# Substitutions in an antibody Fv directed at Mycobacterium tuberculosis ferredoxin

Target, ferredoxin from Mycobacterium tuberculosis: TYVIGSECVDVMDKSCVQECPVDCIYEGARMLYINPDECVDCGACKPACRVEAIYWEGDLPDDQHQHLGDNAAFFHQVLPGRVAPLGSPGGAAAVGPIGVDTPLVAAIPVECP

Starting Fv, numbered sequentially along its heavy (H:) and light (L:) chains: VH: QVQLQESGPGLVKPSETLSLTCTVSGFSFSKSGIHWVRQAPGKGLEWLGVIYGVGTSKYNTPFTSRLTISVDTSKNQFSLKLSSVTAADTAVYYCARNRRGYFDHWGQGTLVTVSS VL: EIVLTQSPDFQSVTPKEKVTITCRASQSIRDELHWYQQKPDQSPKLLIKHANKLESGIPSRFSGSGSGTDFTLTINSLEAEDAATYYCQQNDGLPWTFGQGTKLEIK

Modelled complex:
């Protein structure tokens, strides 16, 4: 799967969304998330990202490894204010912006260093 | 072990429809895109299009009116149909698996000759 | 459409020599450039991915470099089995495109 890292937090460039052939890039409040169960590893999203926040899972920098699990948690765990996991909705367009983040991303300070 | 194998008729008459099948094994359809690439004799490689296991397809612009790529997940098969063929469509046709923007596995290719 | 132009189209080389093949893109494709080897009557074989990363099982005499618009495939100490046609391919944008190929022959 491809993984969106912390460079996306509070930027949300969204250029990657149009490039995903299976529409598996979902919008939280501060960050975008790739559904690992829907991703087909085509690689089209990575070159589209203006802030270079998207990595193949095997190429994650050391300081980004927590986002592998966290991108997955967005879909597999119950997010704040919801009663069930998102699972695999079959495309971001079908559900629209989710409007909340994982606890990990929500805890990231709003100001960068 | 990832395997792809093309099959279909070797000879097609002009104006008819070229029909090929790519049979795959060793990987999950839901996690892969299958691409079709052709190579005219003595020429380079030409990308034709892609289909993903969910049924989404994209075609190279010159072929959008003539090309259909489809998938039958129950048979592990991908199909290519190219209508209204001419001698210019004579080529070796490959199916290939995409990973991370490159093609990591290719079929052996099948030669299709368009001749009256 | 992104055009990839390879140079040279053809080269006759002696074993153990160093060989350099170039691929130039019509616009920046960052590191989204891959190299393939195709021997006669065979399908292409992936050599280098993302400009400079060697595919598993490929001999270390092959290497890649470059980014943006100018890319190079290098074969250090050419072997007879390396006689083939080499293609570059980009995935920065659809349609995905290939270079026209570089044919290497052994003298």
């Amino acid at each position: 799967t491809y993984v969106i890292g912390s460079e996306c937090v509070d930027v949300m460039d969204k250029s990657c969304v149009q490039e995903c052939p299976v529409d598996c890039i979902y919008e939280g409040a501060r960050m975008l998330y790739i559904n690992p169960d829907e991703c087909v590893d085509c690689g089209a999203c990575k070159p589209a990202c203006r802030v270079e926040a998207i990595y193949w899972e095997g190429d994650l920098p050391d300081d980004q490894h927590q986002h592998l699990g966290d991108n997955a948690a967005f879909f597999h765990q119950v997010l704040p204010g919801r009663v069930a996991p998102l699972g695999s909705p079959g495309g971001a367009a079908a559900v629209g912006p989710i409007g909340v983040d994982t606890p990990l991303v929500a805890a990231i300070p709003v100001e960068c260093p | 072990q990832v395997q792809l194998q093309e099959s279909g008729p070797g000879l097609v008459k002009p104006s008819e429809t070229l029909s090929l099948t790519c049979t795959v094994s060793g990987f999950s359809f839901s996690k892969s895109g299958i691409h079709w690439v052709r190579q005219a004799p003595g020429k380079g490689l030409e990308w034709l299009g892609v289909i993903y296991g969910v049924g989404t397809s994209k075609y190279n612009t010159p072929f959008t009116s003539r090309l259909t790529i489809s998938v039958d997940t129950s048979k592990n098969q991908f199909s290519l149909k190219l209508s209204s063929v001419t001698a210019a469509d004579t080529a070796v046709y490959y199916c290939a698996r995409n990973r991370r923007g490159y093609f990591d596995h290719w079929g052996q290719g099948t030669l299709v000759t368009v001749s009256s | 459409e992104i055009v990839l132009t390879q140079s040279p189209d053809f080269q006759s080389v002696t074993p153990k020599e160093k060989v350099t093949i170039t691929c130039r893109a019509s616009q920046s494709i960052r590191d989204e450039l891959h190299w393939y080897q195709q021997k006669p009557d065979q399908s292409p074989k992936l050599l280098i991915k993302h400009a400079n990363k060697l595919e598993s099982g490929i001999p270390s005499r092959f290497s890649g470099s470059g980014s943006g618009t100018d890319f190079t495939l290098t074969i250090n100490s050419l072997e007879a089995e390396d006689a083939a046609t080499y293609y570059c391919q980009q995935n920065d944008g659809l349609p995905w495109t290939f270079g026209q190929g570089t044919k290497l022959e052994i003298k």

All structures and binding changes described here were computational predictions, not experimental observations.

## 1. H:p.Val54Phe

H:p.Val54Phe, in CDR-H2, was predicted to leave binding essentially unchanged. The valine only grazed target Val22, and the larger phenylalanine found no stable contact, so its extra hydrophobic surface apparently went unused. The starting Fv remained the working design.

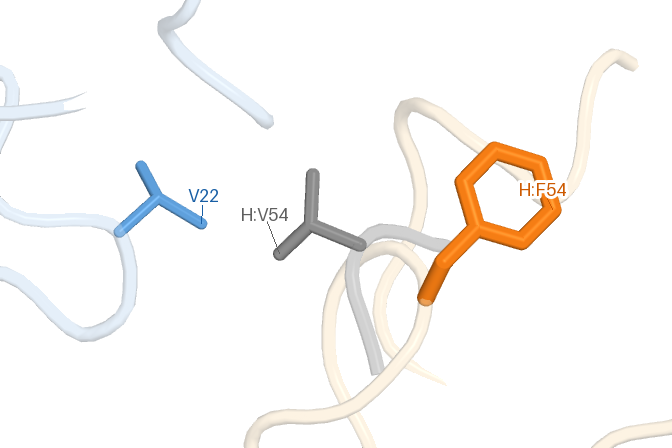
H:p.Val54Phe beside target Val22, with the old side chain in gray, the new one in orange and the target in blue. Throughout, dashed lines are the polar contacts of just the one model drawn; some don't hold up in repeat predictions, and the text doesn't count them.

## 2. H:p.Arg100Leu

The CDR-H3 substitution H:p.Arg100Leu had little effect on expected affinity and was not retained. Arginine lay against target Tyr2 and Trp56, made a backbone-to-backbone hydrogen bond with Asp41 and formed a salt bridge with Asp59. Leucine preserved all but the salt bridge and also packed against Asp41. New interactions elsewhere, including a salt bridge from H:Arg99 to target Asp41, may have offset the loss.

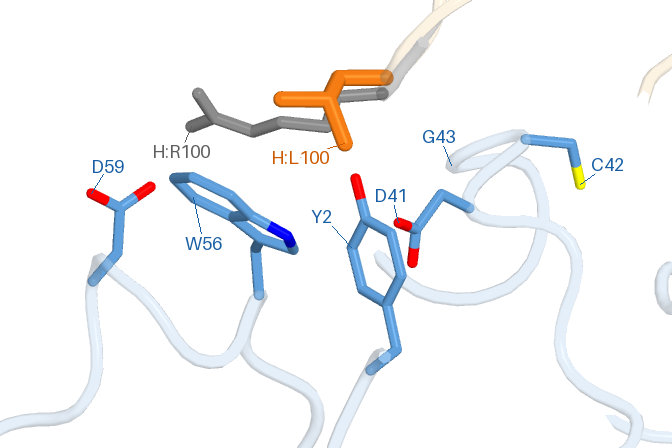
H:p.Arg100Leu with target Tyr2, Asp41, Trp56 and Asp59.

## 3. H:p.Gly33Asn

H:p.Gly33Asn, in CDR-H1, was predicted to strengthen binding. Glycine had made no lasting contact, whereas asparagine hydrogen-bonded to the backbone of target Val40 and rested against Val40 and Cys42. Its compact amide probably filled unused space while supplying a polar partner for the main chain. This variant became the working design.

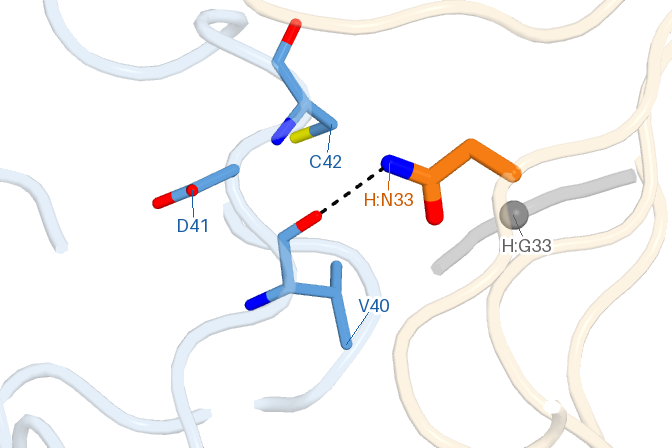
H:p.Gly33Asn with target Val40, Asp41 and Cys42.

## 4. H:p.Arg100Asp

H:p.Arg100Asp was expected to reduce affinity and was set aside. Aspartate kept the packing against target Tyr2 and Trp56 and the backbone bond to Asp41, and it added a hydrogen bond to Tyr2. However, it placed a negative charge near Asp59, probably turning attraction into repulsion. H:Lys31 also lost its hydrogen bonds to the backbone of target Pro36 and Cys39.

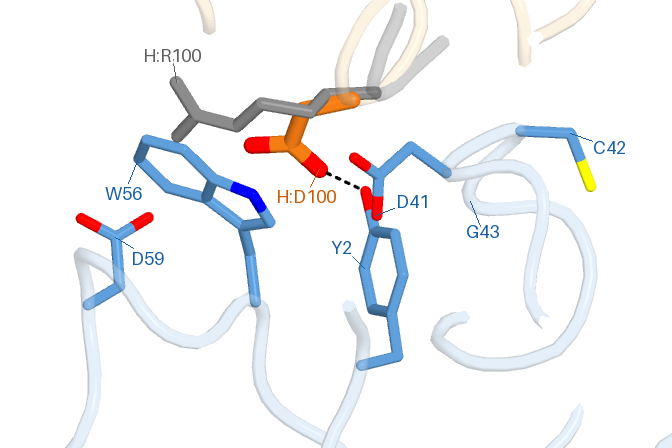
H:p.Arg100Asp among target Tyr2, Asp41, Trp56 and Asp59.

## 5. H:p.Arg100Glu

With H:p.Arg100Glu, binding was predicted to weaken. The longer acid still met target Trp56 and the Asp41 backbone, but it lost the Tyr2 packing and replaced the Asp59 salt bridge with a pairing of like charges. The salt bridge from L:Asp31 to target Lys46 also disappeared. The working design kept its arginine.

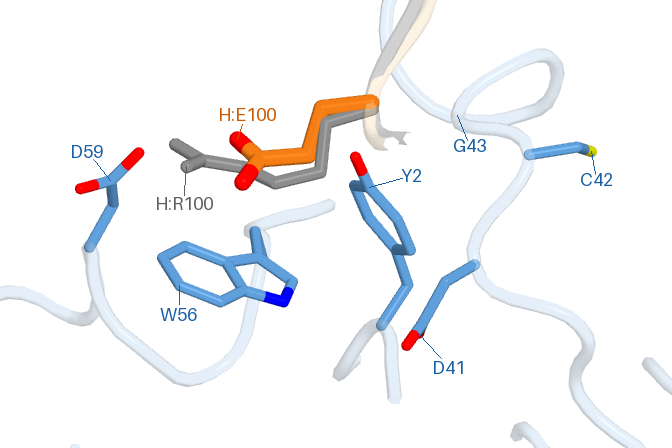
H:p.Arg100Glu with target Tyr2, Asp41, Trp56 and Asp59.

## 6. H:p.Arg100Trp

H:p.Arg100Trp lowered the expected affinity and was discarded. Tryptophan packed against target Tyr2, Asp41 and Trp56, with extra hydrogen bonds to the first two. These gains apparently did not repay the losses, which included the Asp59 salt bridge and the backbone bond from neighbouring H:Gly101 to target Cys42.

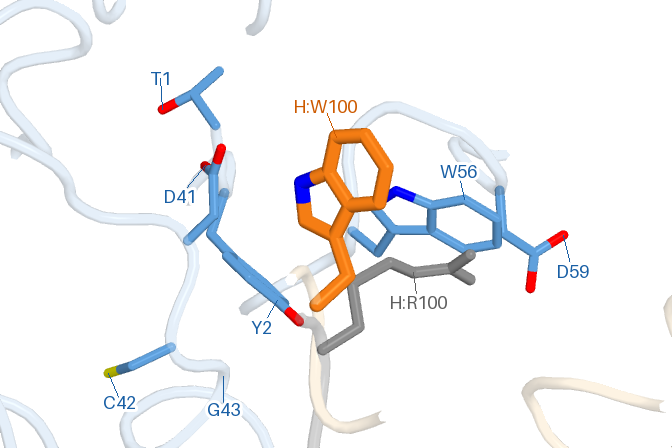
H:p.Arg100Trp with target Tyr2, Asp41, Cys42, Trp56 and Asp59.

## 7. H:p.Arg100Pro

H:p.Arg100Pro was predicted to weaken binding greatly and was not kept. Proline touched target Trp56 and made a backbone hydrogen bond to Tyr2, but the Asp59 salt bridge and Asp41 backbone bond were lost, as was the bond from H:Gly101 to target Cys42. Proline lacks an amide hydrogen and restricts the main chain, so disrupted backbone pairing probably explained the larger penalty.

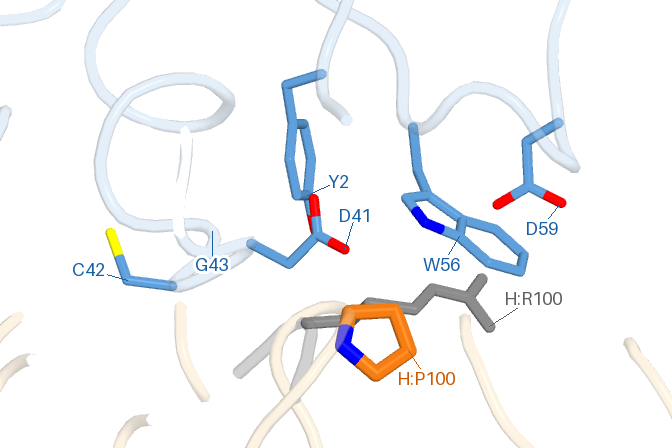
H:p.Arg100Pro among target Tyr2, Asp41, Cys42, Trp56 and Asp59.

## 8. H:p.Arg100Met

H:p.Arg100Met was expected to reduce affinity, leaving the working design unchanged. Methionine reproduced the arginine contacts except the salt bridge to target Asp59, which paired with L:Lys53 instead. H:Asn33 also lost its packing against target Val40 and Cys42. Leucine, likewise uncharged, had been tolerated before H:Asn33 was introduced, so the cost of removing arginine may have depended on the surrounding contacts.

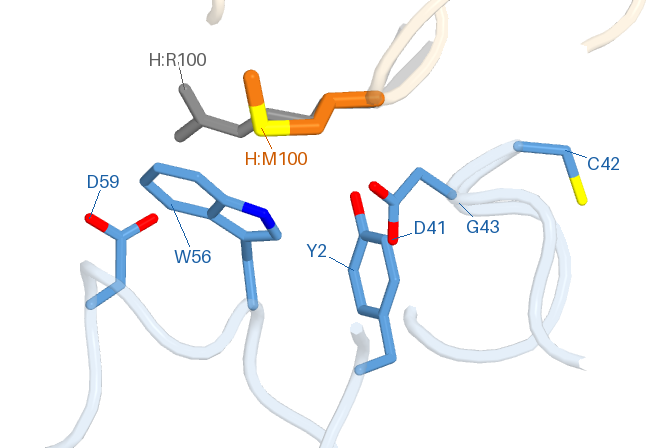
H:p.Arg100Met with target Tyr2, Asp41, Trp56 and Asp59.

## 9. H:p.Thr56Tyr

In CDR-H2, H:p.Thr56Tyr was predicted to weaken binding and was dropped. Threonine had hydrogen-bonded to the backbone of target Pro21, whereas tyrosine only packed against that residue. The short hydroxyl side chain seemed the better fit, although CDR-H1 contacts shifted too.

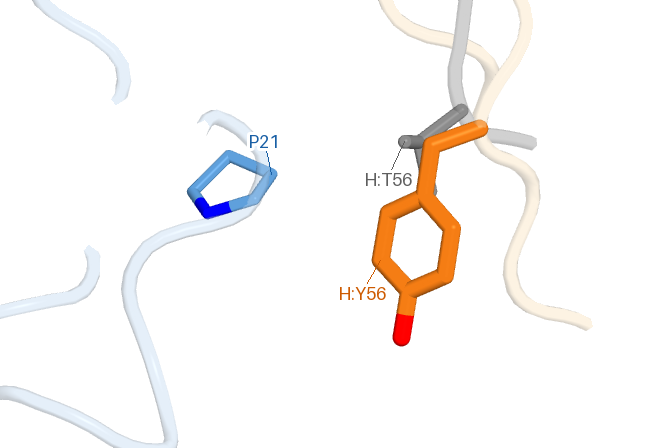
H:p.Thr56Tyr beside target Pro21.

## 10. H:p.Asn33His

H:p.Asn33His was expected to reduce affinity sharply, and asparagine was retained. The variant could not be placed reliably on the target, so its contacts were unknown. The imidazole ring may have been too bulky for the space that asparagine occupied against target Val40 and Cys42.

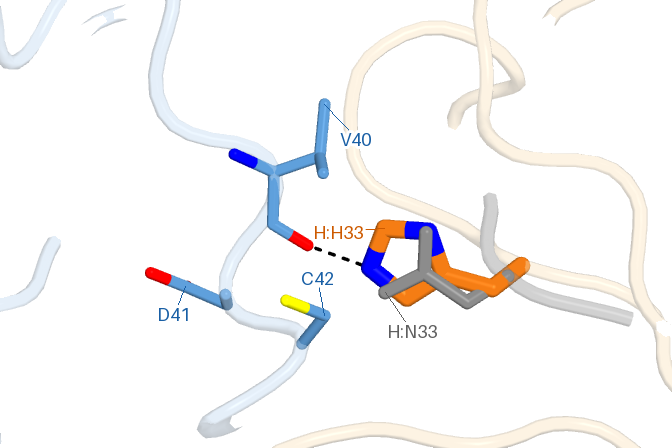
H:p.Asn33His with target Val40, Asp41 and Cys42.

## 11. L:p.Asp92Phe

L:p.Asp92Phe, in CDR-L3, was expected to enhance affinity. Aspartate had scarcely reached target Pro47, while phenylalanine packed against it. Aromatic rings associate well with proline, and this nonpolar surface probably suited a phenyl group better than a carboxylate. The substitution joined H:Asn33 in the working design.

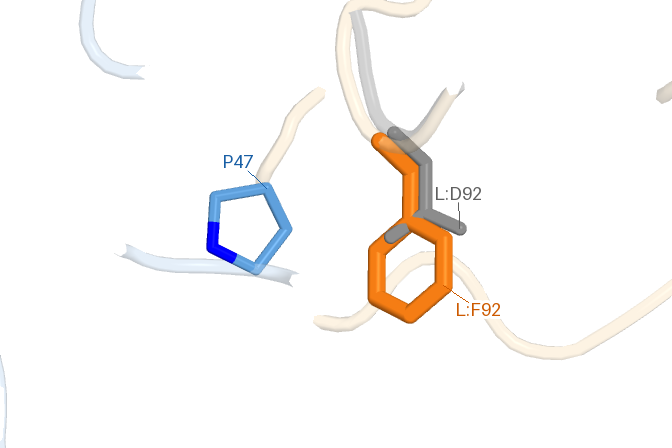
L:p.Asp92Phe beside target Pro47.

## 12. H:p.Phe103Ile

The CDR-H3 substitution H:p.Phe103Ile was predicted to strengthen binding and was carried forward. Neither side chain made a persistent target contact, so direct interactions did not explain the gain. Nearby, H:Asn98 gained a hydrogen bond to the target Cys42 backbone and H:Arg100 gained packing against target Tyr2, while H:Arg99 lost a salt bridge to target Asp41. An indirect adjustment of the loop was one possible cause.

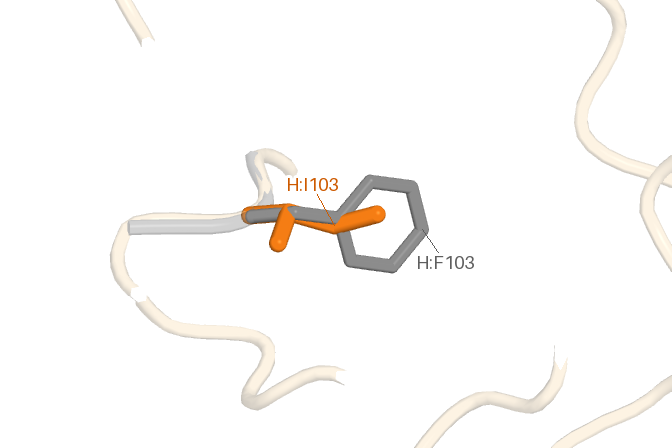
H:p.Phe103Ile, with no target residue near enough to be drawn.

## 13. H:p.Arg100Glu

Repeated on the updated working design, H:p.Arg100Glu was again expected to reduce affinity and was rejected. Glutamate held target Trp56 and the Asp41 backbone but gave up Tyr2 and faced Asp59 with a like charge. A restored salt bridge from H:Arg99 to target Asp41 was apparently insufficient compensation.

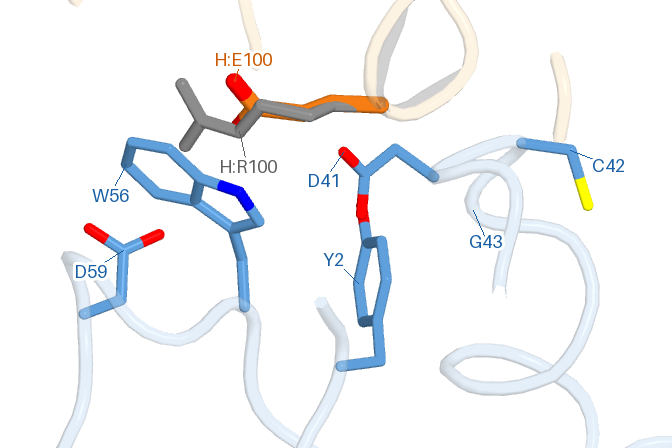
H:p.Arg100Glu among target Tyr2, Asp41, Trp56 and Asp59.

## 14. H:p.Asn33Gly

The reversion H:p.Asn33Gly was predicted to weaken binding and was not adopted. Removing the side chain eliminated its contacts with target Val40 and Cys42. The links from H:Lys31 to target Pro36 and from H:Arg100 to target Asp59 also vanished, suggesting that asparagine helped to seat other parts of the interface.

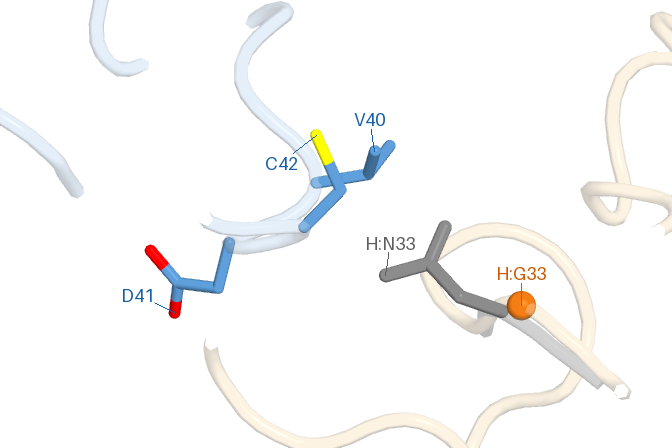
H:p.Asn33Gly with target Val40, Asp41 and Cys42.

## 15. L:p.Arg30Lys

For L:p.Arg30Lys, in CDR-L1, the prediction leaned toward weaker binding, with some uncertainty. Lysine kept the positive charge and the hydrogen bonds to the backbone of target Pro47 and Cys49, but not the packing against Glu52, which may have required the broad guanidinium group. H:Thr56 also lost its bond to target Pro21. Arginine stayed in place.

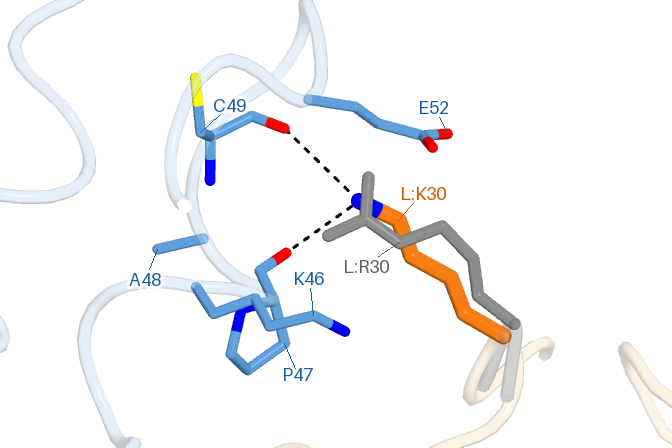
L:p.Arg30Lys with target Pro47, Cys49 and Glu52.

## 16. H:p.Asn33Glu

H:p.Asn33Glu was expected to reduce affinity and was set aside. Glutamate lost the asparagine contacts with target Val40 and only brushed Cys42. H:Lys31 also lost its bonds to the target backbone, and H:Tyr52 its packing against target Cys42. A longer side chain that could not donate a hydrogen bond when charged seemed a poor match for this site.

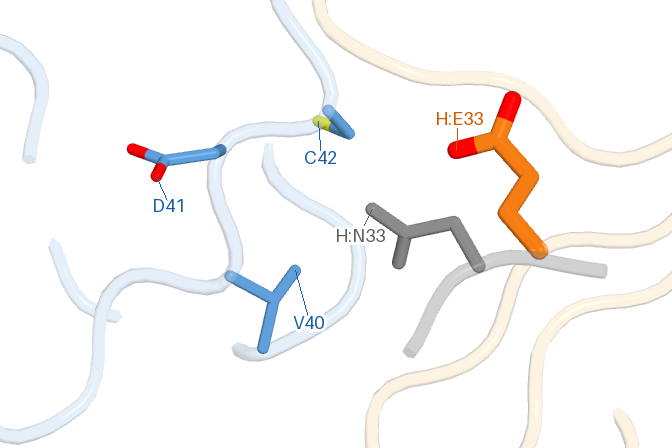
H:p.Asn33Glu with target Val40, Asp41 and Cys42.

## 17. L:p.Arg30Glu

With L:p.Arg30Glu, binding was predicted to weaken, and the working design stood. Glutamate gave up the hydrogen bonds to the backbone of target Pro47 and Cys49 and brought a negative charge close to Glu52. Both the missing donors and the repulsion probably contributed.

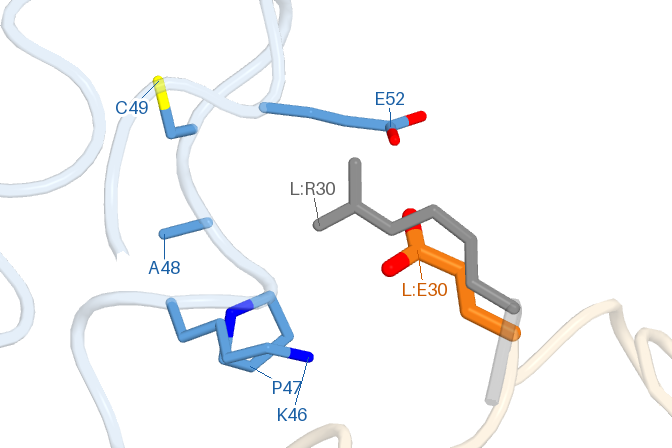
L:p.Arg30Glu with target Pro47, Cys49 and Glu52.

## Final design and interface preferences

The best design combined H:p.Gly33Asn + H:p.Phe103Ile + L:p.Asp92Phe and was predicted to bind far more strongly than the starting Fv, with a confidently modelled interface.

Final sequence: VH: QVQLQESGPGLVKPSETLSLTCTVSGFSFSKSNIHWVRQAPGKGLEWLGVIYGVGTSKYNTPFTSRLTISVDTSKNQFSLKLSSVTAADTAVYYCARNRRGYIDHWGQGTLVTVSS VL: EIVLTQSPDFQSVTPKEKVTITCRASQSIRDELHWYQQKPDQSPKLLIKHANKLESGIPSRFSGSGSGTDFTLTINSLEAEDAATYYCQQNFGLPWTFGQGTKLEIK

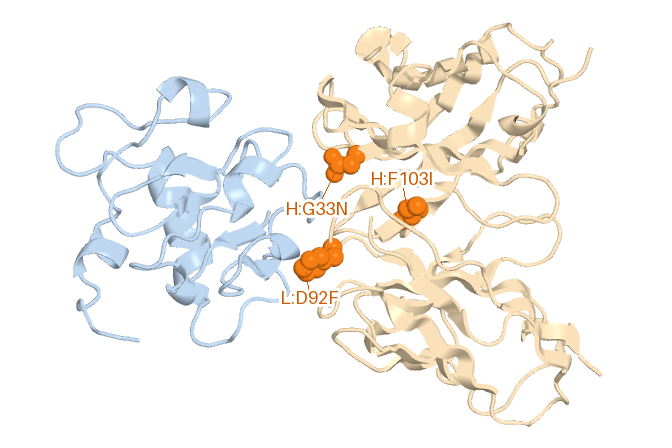
The final complex, with the target in pale blue, the binder in pale orange and the side chains that differ from the start as orange spheres.

On the heavy chain, the predictions favored hydrogen bonds to the target backbone: H:Lys31 to Pro36 and Cys39, H:Asn33 to Val40, H:Thr56 to Pro21, H:Arg100 to Asp41, and H:Asn98 and H:Gly101 to Cys42. H:Tyr52 added packing against target Pro21 and Cys42. A compact, neutral amide was preferred at H:33. At H:100, nothing tested surpassed arginine, which combined packing against target Tyr2 and Trp56 with a charge complementary to Asp59. Isoleucine was favored over phenylalanine at H:103, probably indirectly.

On the light chain, the predictions favored an aromatic ring at L:92 against target Pro47 and a positive hydrogen-bond donor at L:30, probably arginine over lysine. The acidic L:Asp31 and L:Glu32 paired with target Lys46 but were never varied.

The predictions disfavored acids at H:100 and L:30, near target Asp59 and Glu52 respectively, as well as tryptophan or methionine at H:100, tyrosine at H:56, and glycine or glutamate at H:33. The largest expected losses of affinity came from proline at H:100 and histidine at H:33.